The starting design is a nanobody that sits against a largely helical surface of its target, a DUF4404 domain-containing protein from Cellvibrionales, and touches it with all three CDR loops. All structures and binding effects described here are model predictions, and experiments might show something different.

Target sequence: MATKDKFQTREELKADIEQAQKQLHTVHDLTPADRDLVGNLLTDIVAHLTEHEAGQEEPAHEVRNKIVGQLEQQVERLETEHPRLASMLGRVASMLSSLGI

Starting nanobody: QVQLQESGGGLVQAGGSLRLSCAASGSKIRILIAGWYRQAPGKEREQVAGITAYGRTNYADSVKGRFTISRDNDTVYLQMNSLKPEDTAVYYCAALILQQGEYLTENYYWGQGTQVTVSS

Computed backbone of the complex, before any changes:
Amino acid sequence: MATKDKFQTREELKADIEQAQKQLHTVHDLTPADRDLVGNLLTDIVAHLTEHEAGQEEPAHEVRNKIVGQLEQQVERLETEHPRLASMLGRVASMLSSLGI
Amino acid sequence: QVQLQESGGGLVQAGGSLRLSCAASGSKIRILIAGWYRQAPGKEREQVAGITAYGRTNYADSVKGRFTISRDNDTVYLQMNSLKPEDTAVYYCAALILQQGEYLTENYYWGQGTQVTVSS
């Protein structure tokens, strides 16, 4: 029931982050600045998850919401030239937004 | 290759201050969780301070109020004030480091240590 769904959602988030990183690594026509910006967002998510696992109680949802907003800006910016990467970032943003952490 | 390098150790008189730095080097890295540890001759290594990705800190009772840990994405610091002879030890930095490459990887690393000697 709820515990299995929450665990499965975290595993799916980690899988989507991995796929986004792999796509970011293989895309050749991103500027260095865009590559760094997206890479930093992915590492921000990992840092957020690490803090939550360490028992962080505040200000987790403010940080999460900031990361989600930044991801959504990148989705809009990248969807024309890099639709697969944008789609993966959109999935990450959606899943991160749905978590209570 | 990811490495941690401590600096800032040395000889100081009791009551003095030192600031240790621990720089992580490597391509596309970020420190997640880090700590400072110390080992005096004949004693077990002990953690003196820790810091999380968002800056939450913890301290050993023996240094609380005198030492302050802080961080950036690739560097960890330890400000040591009101030093006592019993603070004499080799100080080590250790950190869980995230690296971007073909994959995102997380590994734990230790520095080589820096000597702190507090004279009476």

Residues are numbered sequentially along each chain, not by an antibody scheme. In CDR1, the binder's Lys28 and Arg30 form salt bridges with the target's Asp36 and Asp44, while Leu32 and Ile33 rest against target Ala47 and Thr50. CDR2 gathers around target Glu51, which is hydrogen bonded to binder Thr52, Ala53 and Tyr54. In CDR3, Leu98 lies over target Thr43 and Val46, and the stretch from Gln100 to Leu104 reaches target Gln21 and His25. Each variant is compared with the working design, the best so far, which at first is this starting nanobody.

The first mutation is Tyr103 to Thr in the binder's CDR3, and its predicted effect is neutral. The tyrosine only grazes target Glu18 and Gln21, whereas the smaller threonine settles against target Lys22. Elsewhere, binder Arg56 loses its contact with target Gln56. The aromatic ring seems to add little here, and the mutation is not carried forward.

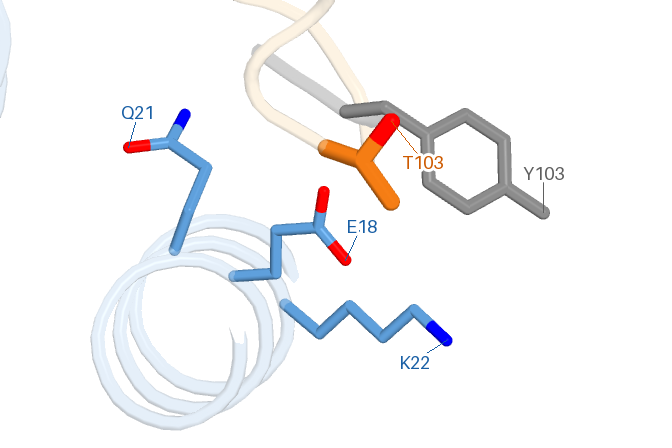
Tyr103 to Thr beside target Glu18, Gln21 and Lys22, with the old side chain in gray, the new one in orange and target residues in blue. Dashes in these pictures mark polar contacts in a single prediction; the text goes by what most predictions agree on, which may be fewer bonds.

Changing Thr52 to Ala in CDR2 makes the nanobody far less likely to bind, by the model. Threonine hydrogen bonds to target Glu51, and with alanine the model finds no reliable placement for the binder. Alanine has no hydroxyl to offer a carboxylate, so the loss of that bond is a plausible cause. Thr52 stays.

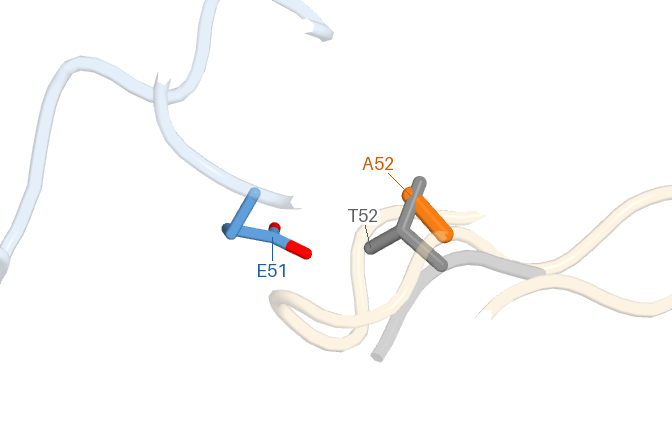
Thr52 to Ala near target Glu51, with the variant overlaid on the working design's pose.

For Tyr54 to Phe, also in CDR2, the predicted effect is strongly negative. Tyrosine lies against target His48, Glu51 and Val63, hydrogen bonds to His48 and makes a backbone hydrogen bond with Glu51. Phenylalanine keeps the packing and adds target Ala47, and binder Thr52 gains contact with Glu51, but the hydrogen bonds at position 54 disappear. Extra packing apparently cannot make up for these polar interactions.

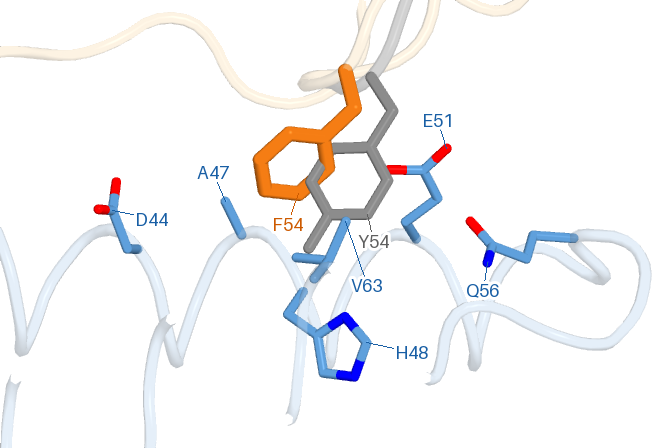
Tyr54 to Phe among target Ala47, His48, Glu51 and Val63.

In CDR3, Leu104 to Val leaves the design much less likely to bind, according to the model. Leucine leans on target Gln21, while the valine variant has no dependable predicted arrangement. Valine is also hydrophobic, but it is shorter and branches next to the backbone. It may fall short of the target helix or alter the shape of the loop.

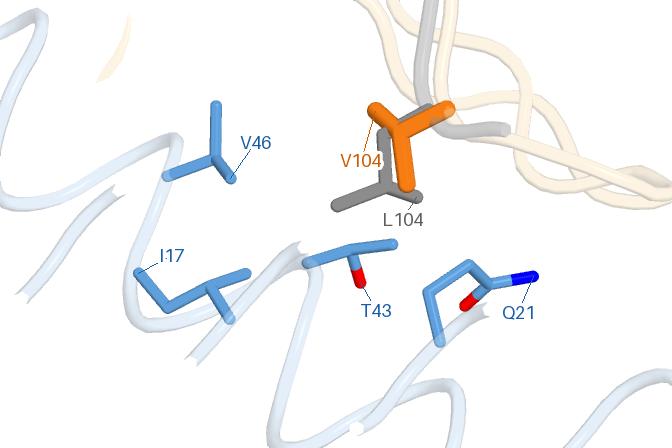
Leu104 to Val, superimposed on the working design's pose, with target Ile17, Gln21, Thr43 and Val46.

The next variant takes Glu106 to Lys in CDR3, and predicted binding is essentially unchanged. Glutamate just brushes target Val46, and lysine makes similarly faint contact with Val46 and Thr50. Tolerance of a full charge reversal suggests a position at the rim of the interface with no important charged partner. The working design keeps its glutamate.

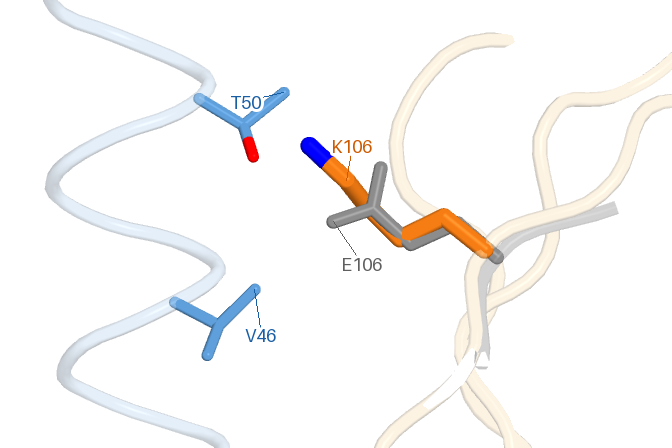
Glu106 to Lys next to target Val46 and Thr50.

Leu32 to Ile in CDR1 has a large negative predicted effect. Leucine sits against target Ala47, and after the mutation the model cannot place the nanobody with confidence. These side chains are isomers with similar hydrophobicity, so shape is the likely issue. A small alanine lets a partner come close to the helix, and isoleucine's branch near the backbone may fit poorly at such short range.

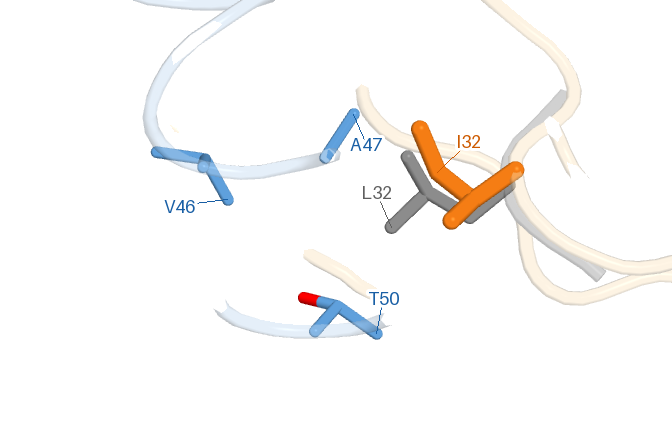
Leu32 to Ile facing target Val46, Ala47 and Thr50.

With Tyr103 to Arg in CDR3, the model rates binding as far less likely. The tyrosine has only glancing contact with target Glu18 and Gln21, yet the arginine variant yields no trustworthy complex. Since threonine is tolerated, the trouble probably comes from adding a long, positively charged side chain. Repulsion from target Lys22 is conceivable, but acidic Glu18 is also close, and the contacts do not settle the cause.

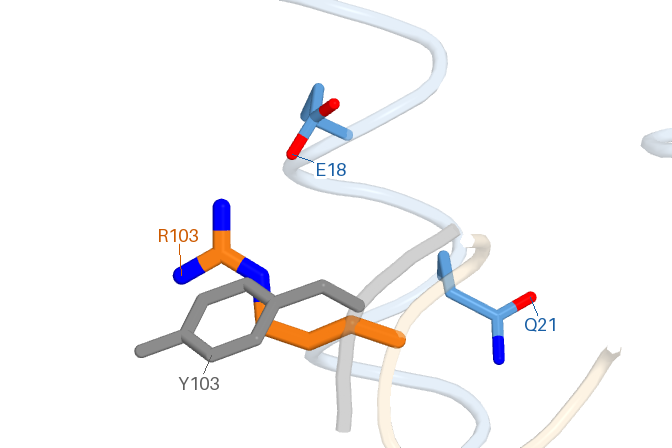
Tyr103 to Arg near target Glu18 and Gln21, with the variant placed in the working design's pose.

Mutating Tyr54 to Ser in CDR2 has a negative predicted effect. Serine gives up the tyrosine's contacts with target His48 and Val63. It still touches target Glu51, however, keeping the backbone hydrogen bond and adding a side-chain one. The setback is smaller than with phenylalanine, which retains the ring but loses the hydrogen bonds. Together these variants suggest that polar bonding matters most at this position, and that tyrosine does best because it supplies packing as well.

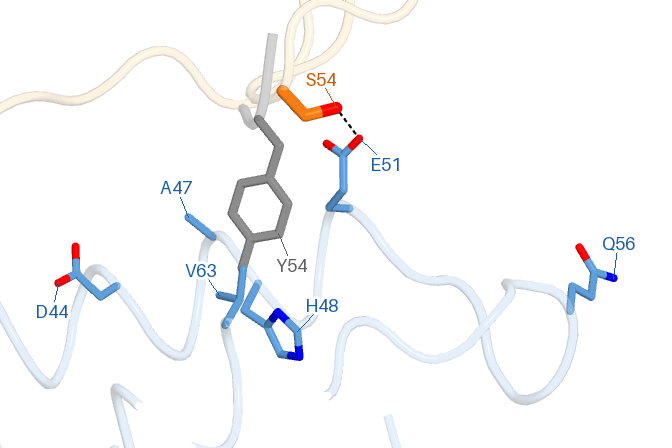
Tyr54 to Ser with target residues including His48, Glu51 and Val63.

When the mutation is Arg56 to Asp in CDR2, the predicted effect is sharply negative. Arginine lies alongside Gln56 in a loop of the target, and with aspartate the binding geometry becomes uncertain. This mutation brings a negative charge toward target Glu51 and the acidic stretch containing Glu57 and Glu58. Charge repulsion is a reasonable explanation, perhaps compounded by the shorter reach.

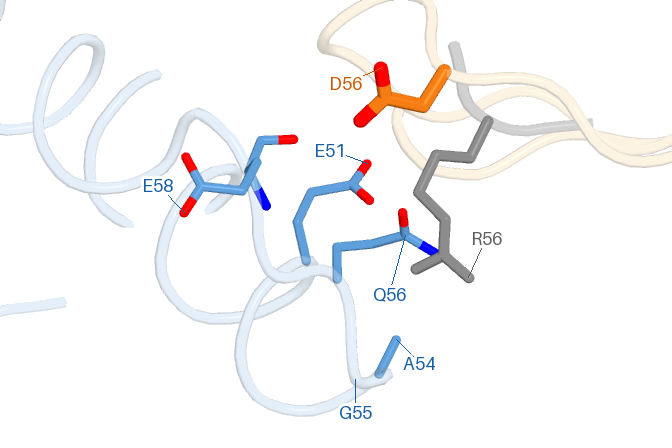
Binder Arg56 to Asp near target Glu51, Gln56 and Glu58.

Ile33 to Leu in CDR1 makes the nanobody more likely to bind, by the model. Both side chains rest on target Thr50, so the contacts alone do not explain the gain. Moving the branch away from the backbone may allow a more comfortable fit against the threonine. The model thus prefers leucine to isoleucine at both binder positions 32 and 33, and Leu33 enters the working design.

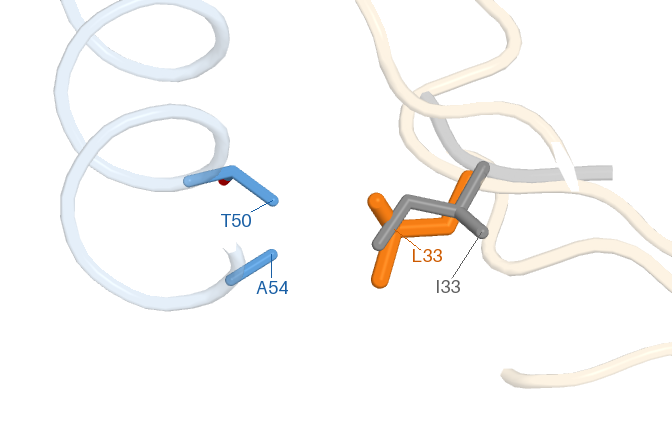
Ile33 to Leu beside target Thr50 and Ala54.

On this new background, Tyr103 to Thr in CDR3 again makes no appreciable difference to predicted binding. Tyrosine skims target Gln21, and threonine once more contacts target Lys22. The same result with either residue at binder position 33 suggests that the change in CDR1 has little bearing on this edge of the interface. Tyr103 remains.

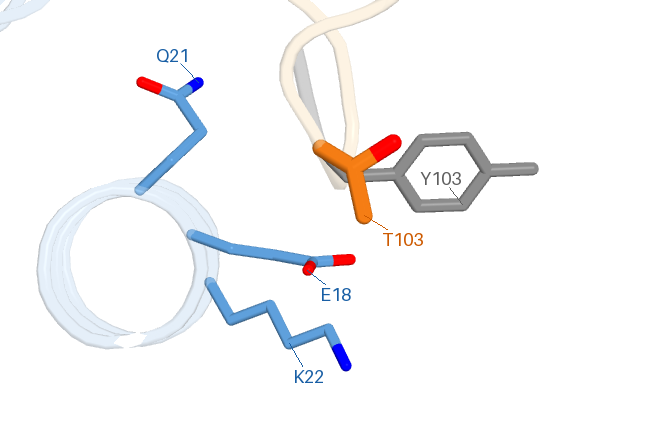
Tyr103 to Thr in the Leu33 design, with target Glu18, Gln21 and Lys22.

For Ala53 to Val in CDR2, the predicted effect is positive. Alanine contributes a backbone hydrogen bond with target Glu51. Valine preserves it and also nestles against target Ala47, Thr50 and Glu51, while binder Leu32 gains contact with Thr50. Residues three or four apart share a face of a helix, and valine's additional methyl groups appear to fill spare room over that face. The working design now carries Leu33 and Val53.

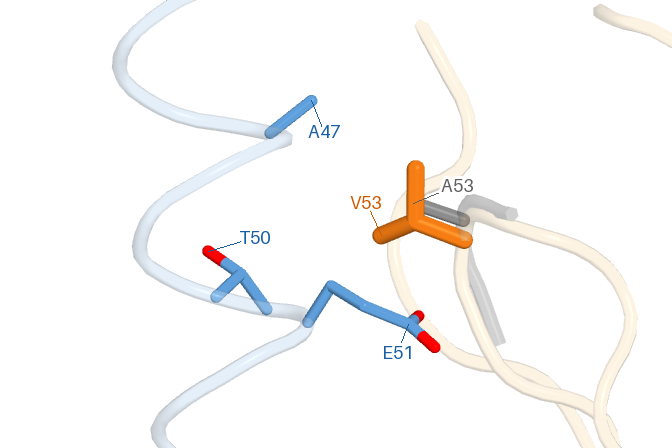
Ala53 to Val against target Ala47, Thr50 and Glu51.

At the same position, Val53 to Asp makes binding far less likely in the model. Valine's fit against target Ala47, Thr50 and Glu51 gives way to a complex that cannot be predicted with any assurance. Aspartate is similar in size, but it would put a carboxylate in a partly buried spot beside the target's own. The cost of shedding water and the repulsion between like charges probably both count against it, and Val53 is retained.

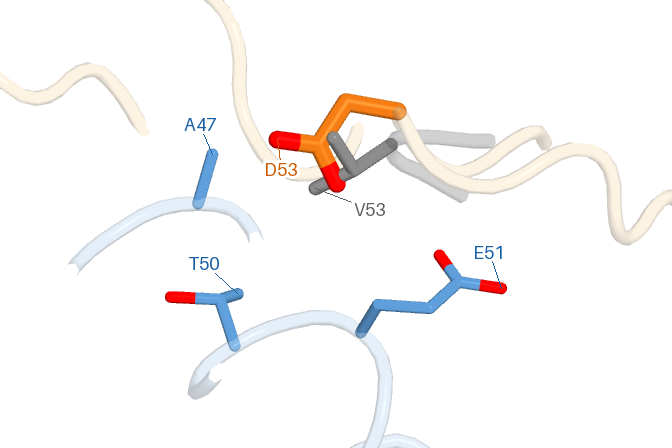
Val53 to Asp, overlaid on the working design's pose, with target Ala47, Thr50 and Glu51.

Changing Leu98 to Ile in CDR3 has a positive predicted effect. Either residue covers target Thr43 and Val46, and the differences appear nearby. Binder Gln100 gains hydrogen bonds to target Asn40 and Thr43, and binder Arg30 recovers the packing against Thr43 that it has in the starting design. Isoleucine's more restricted shape may position the loop so that these neighbours meet the helix better. The same substitution is strongly unfavorable at position 32, so its value depends on the site. Ile98 joins the working design.

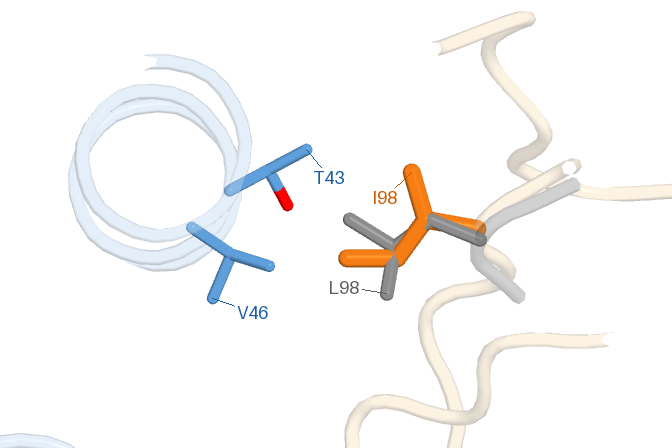
Leu98 to Ile over target Thr43 and Val46.

Glu102 to Ala in CDR3 leaves the nanobody about as likely to bind as before, by the model. Alanine touches target His25 just as glutamate does, although binder Tyr103 loses the contact it now has with target Glu18. The carboxylate therefore seems unnecessary for meeting the histidine. With no gain from the mutation, Glu102 stays.

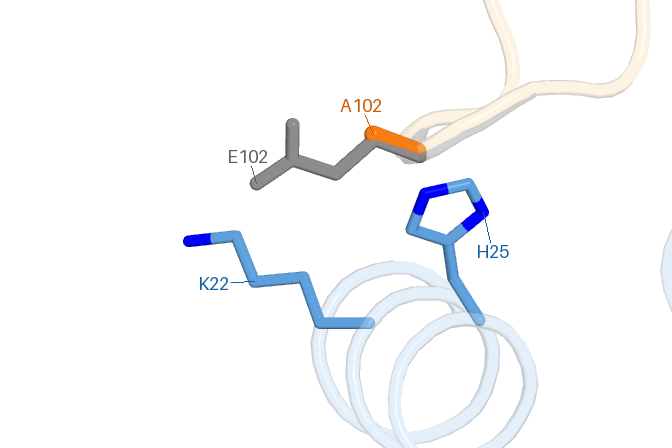
Glu102 to Ala near target Lys22 and His25.

The predicted effect of Tyr103 to Gly in CDR3 is neutral. In the working design the tyrosine rests against target Glu18, whereas glycine has only slight contact with Glu18 and Gln21. Meanwhile, binder Leu104 gains a backbone hydrogen bond with Glu18, and binder Arg56 forms a salt bridge with target Glu57. These may offset the missing ring, or the ring may simply matter little, as the threonine variants suggest. The mutation is not adopted.

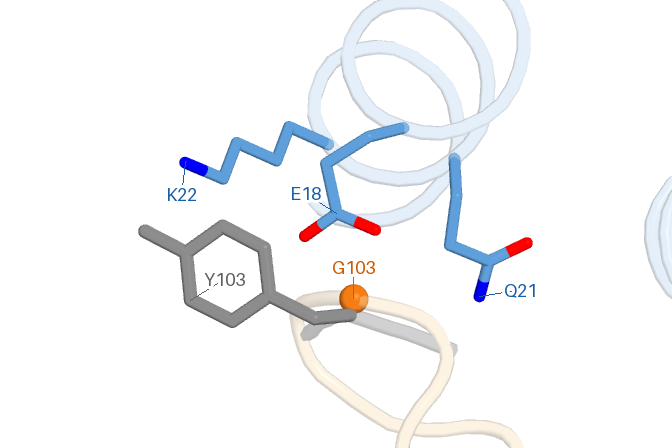
Tyr103 to Gly beside target Glu18, Gln21 and Lys22.

The best design overall combines Ile33 to Leu, Ala53 to Val and Leu98 to Ile, one modest hydrophobic adjustment in each CDR. By the model it is far more likely to bind than the starting nanobody, and its interface is predicted with confidence.

Final nanobody: QVQLQESGGGLVQAGGSLRLSCAASGSKIRILLAGWYRQAPGKEREQVAGITVYGRTNYADSVKGRFTISRDNDTVYLQMNSLKPEDTAVYYCAALIIQQGEYLTENYYWGQGTQVTVSS

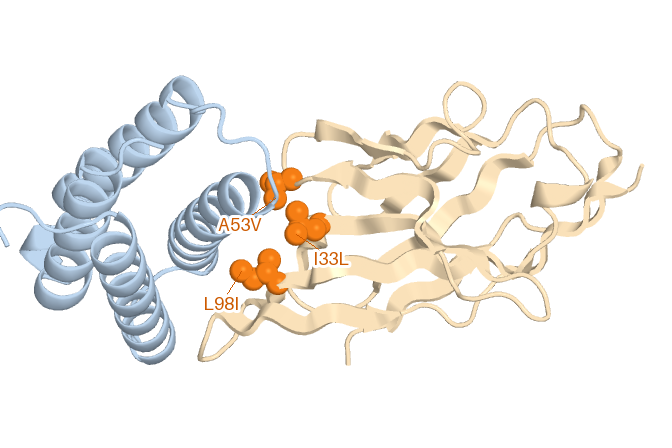
The whole final complex, with the target in pale blue, the binder in pale orange and the mutated side chains Leu33, Val53 and Ile98 as orange spheres.

Against this target, the predictions favor closely fitted aliphatic side chains over the helical face formed by Thr43, Val46, Ala47 and Thr50. On the binder, that means leucine at positions 32 and 33, valine at 53 and isoleucine at 98, with Leu104 alongside, reaching target Gln21 and Leu42. Length and branching seem to count, so these residues should not be treated as interchangeable.

Around that patch, the predictions favor polar partners for the target's acidic and hydrogen-bonding groups. The binder's Thr52 offers a hydroxyl to target Glu51, Tyr54 combines ring packing with a hydrogen bond to target His48, and Arg56 forms a salt bridge with Glu51 in the final complex. Binder Lys28 and Arg30 pair with target Asp36 and Asp44, and Gln100 bonds to target Asn40 and Thr43, though no variant tests these three binder positions.

Binder positions 102, 103 and 106 appear more forgiving, apart from arginine at 103. The changes the model disfavors most elsewhere are aspartate at 53 or 56 near target Glu51, removal of the hydroxyl at 52 or 54, and replacement of leucine at 32 or 104 with a side chain that branches next to the backbone.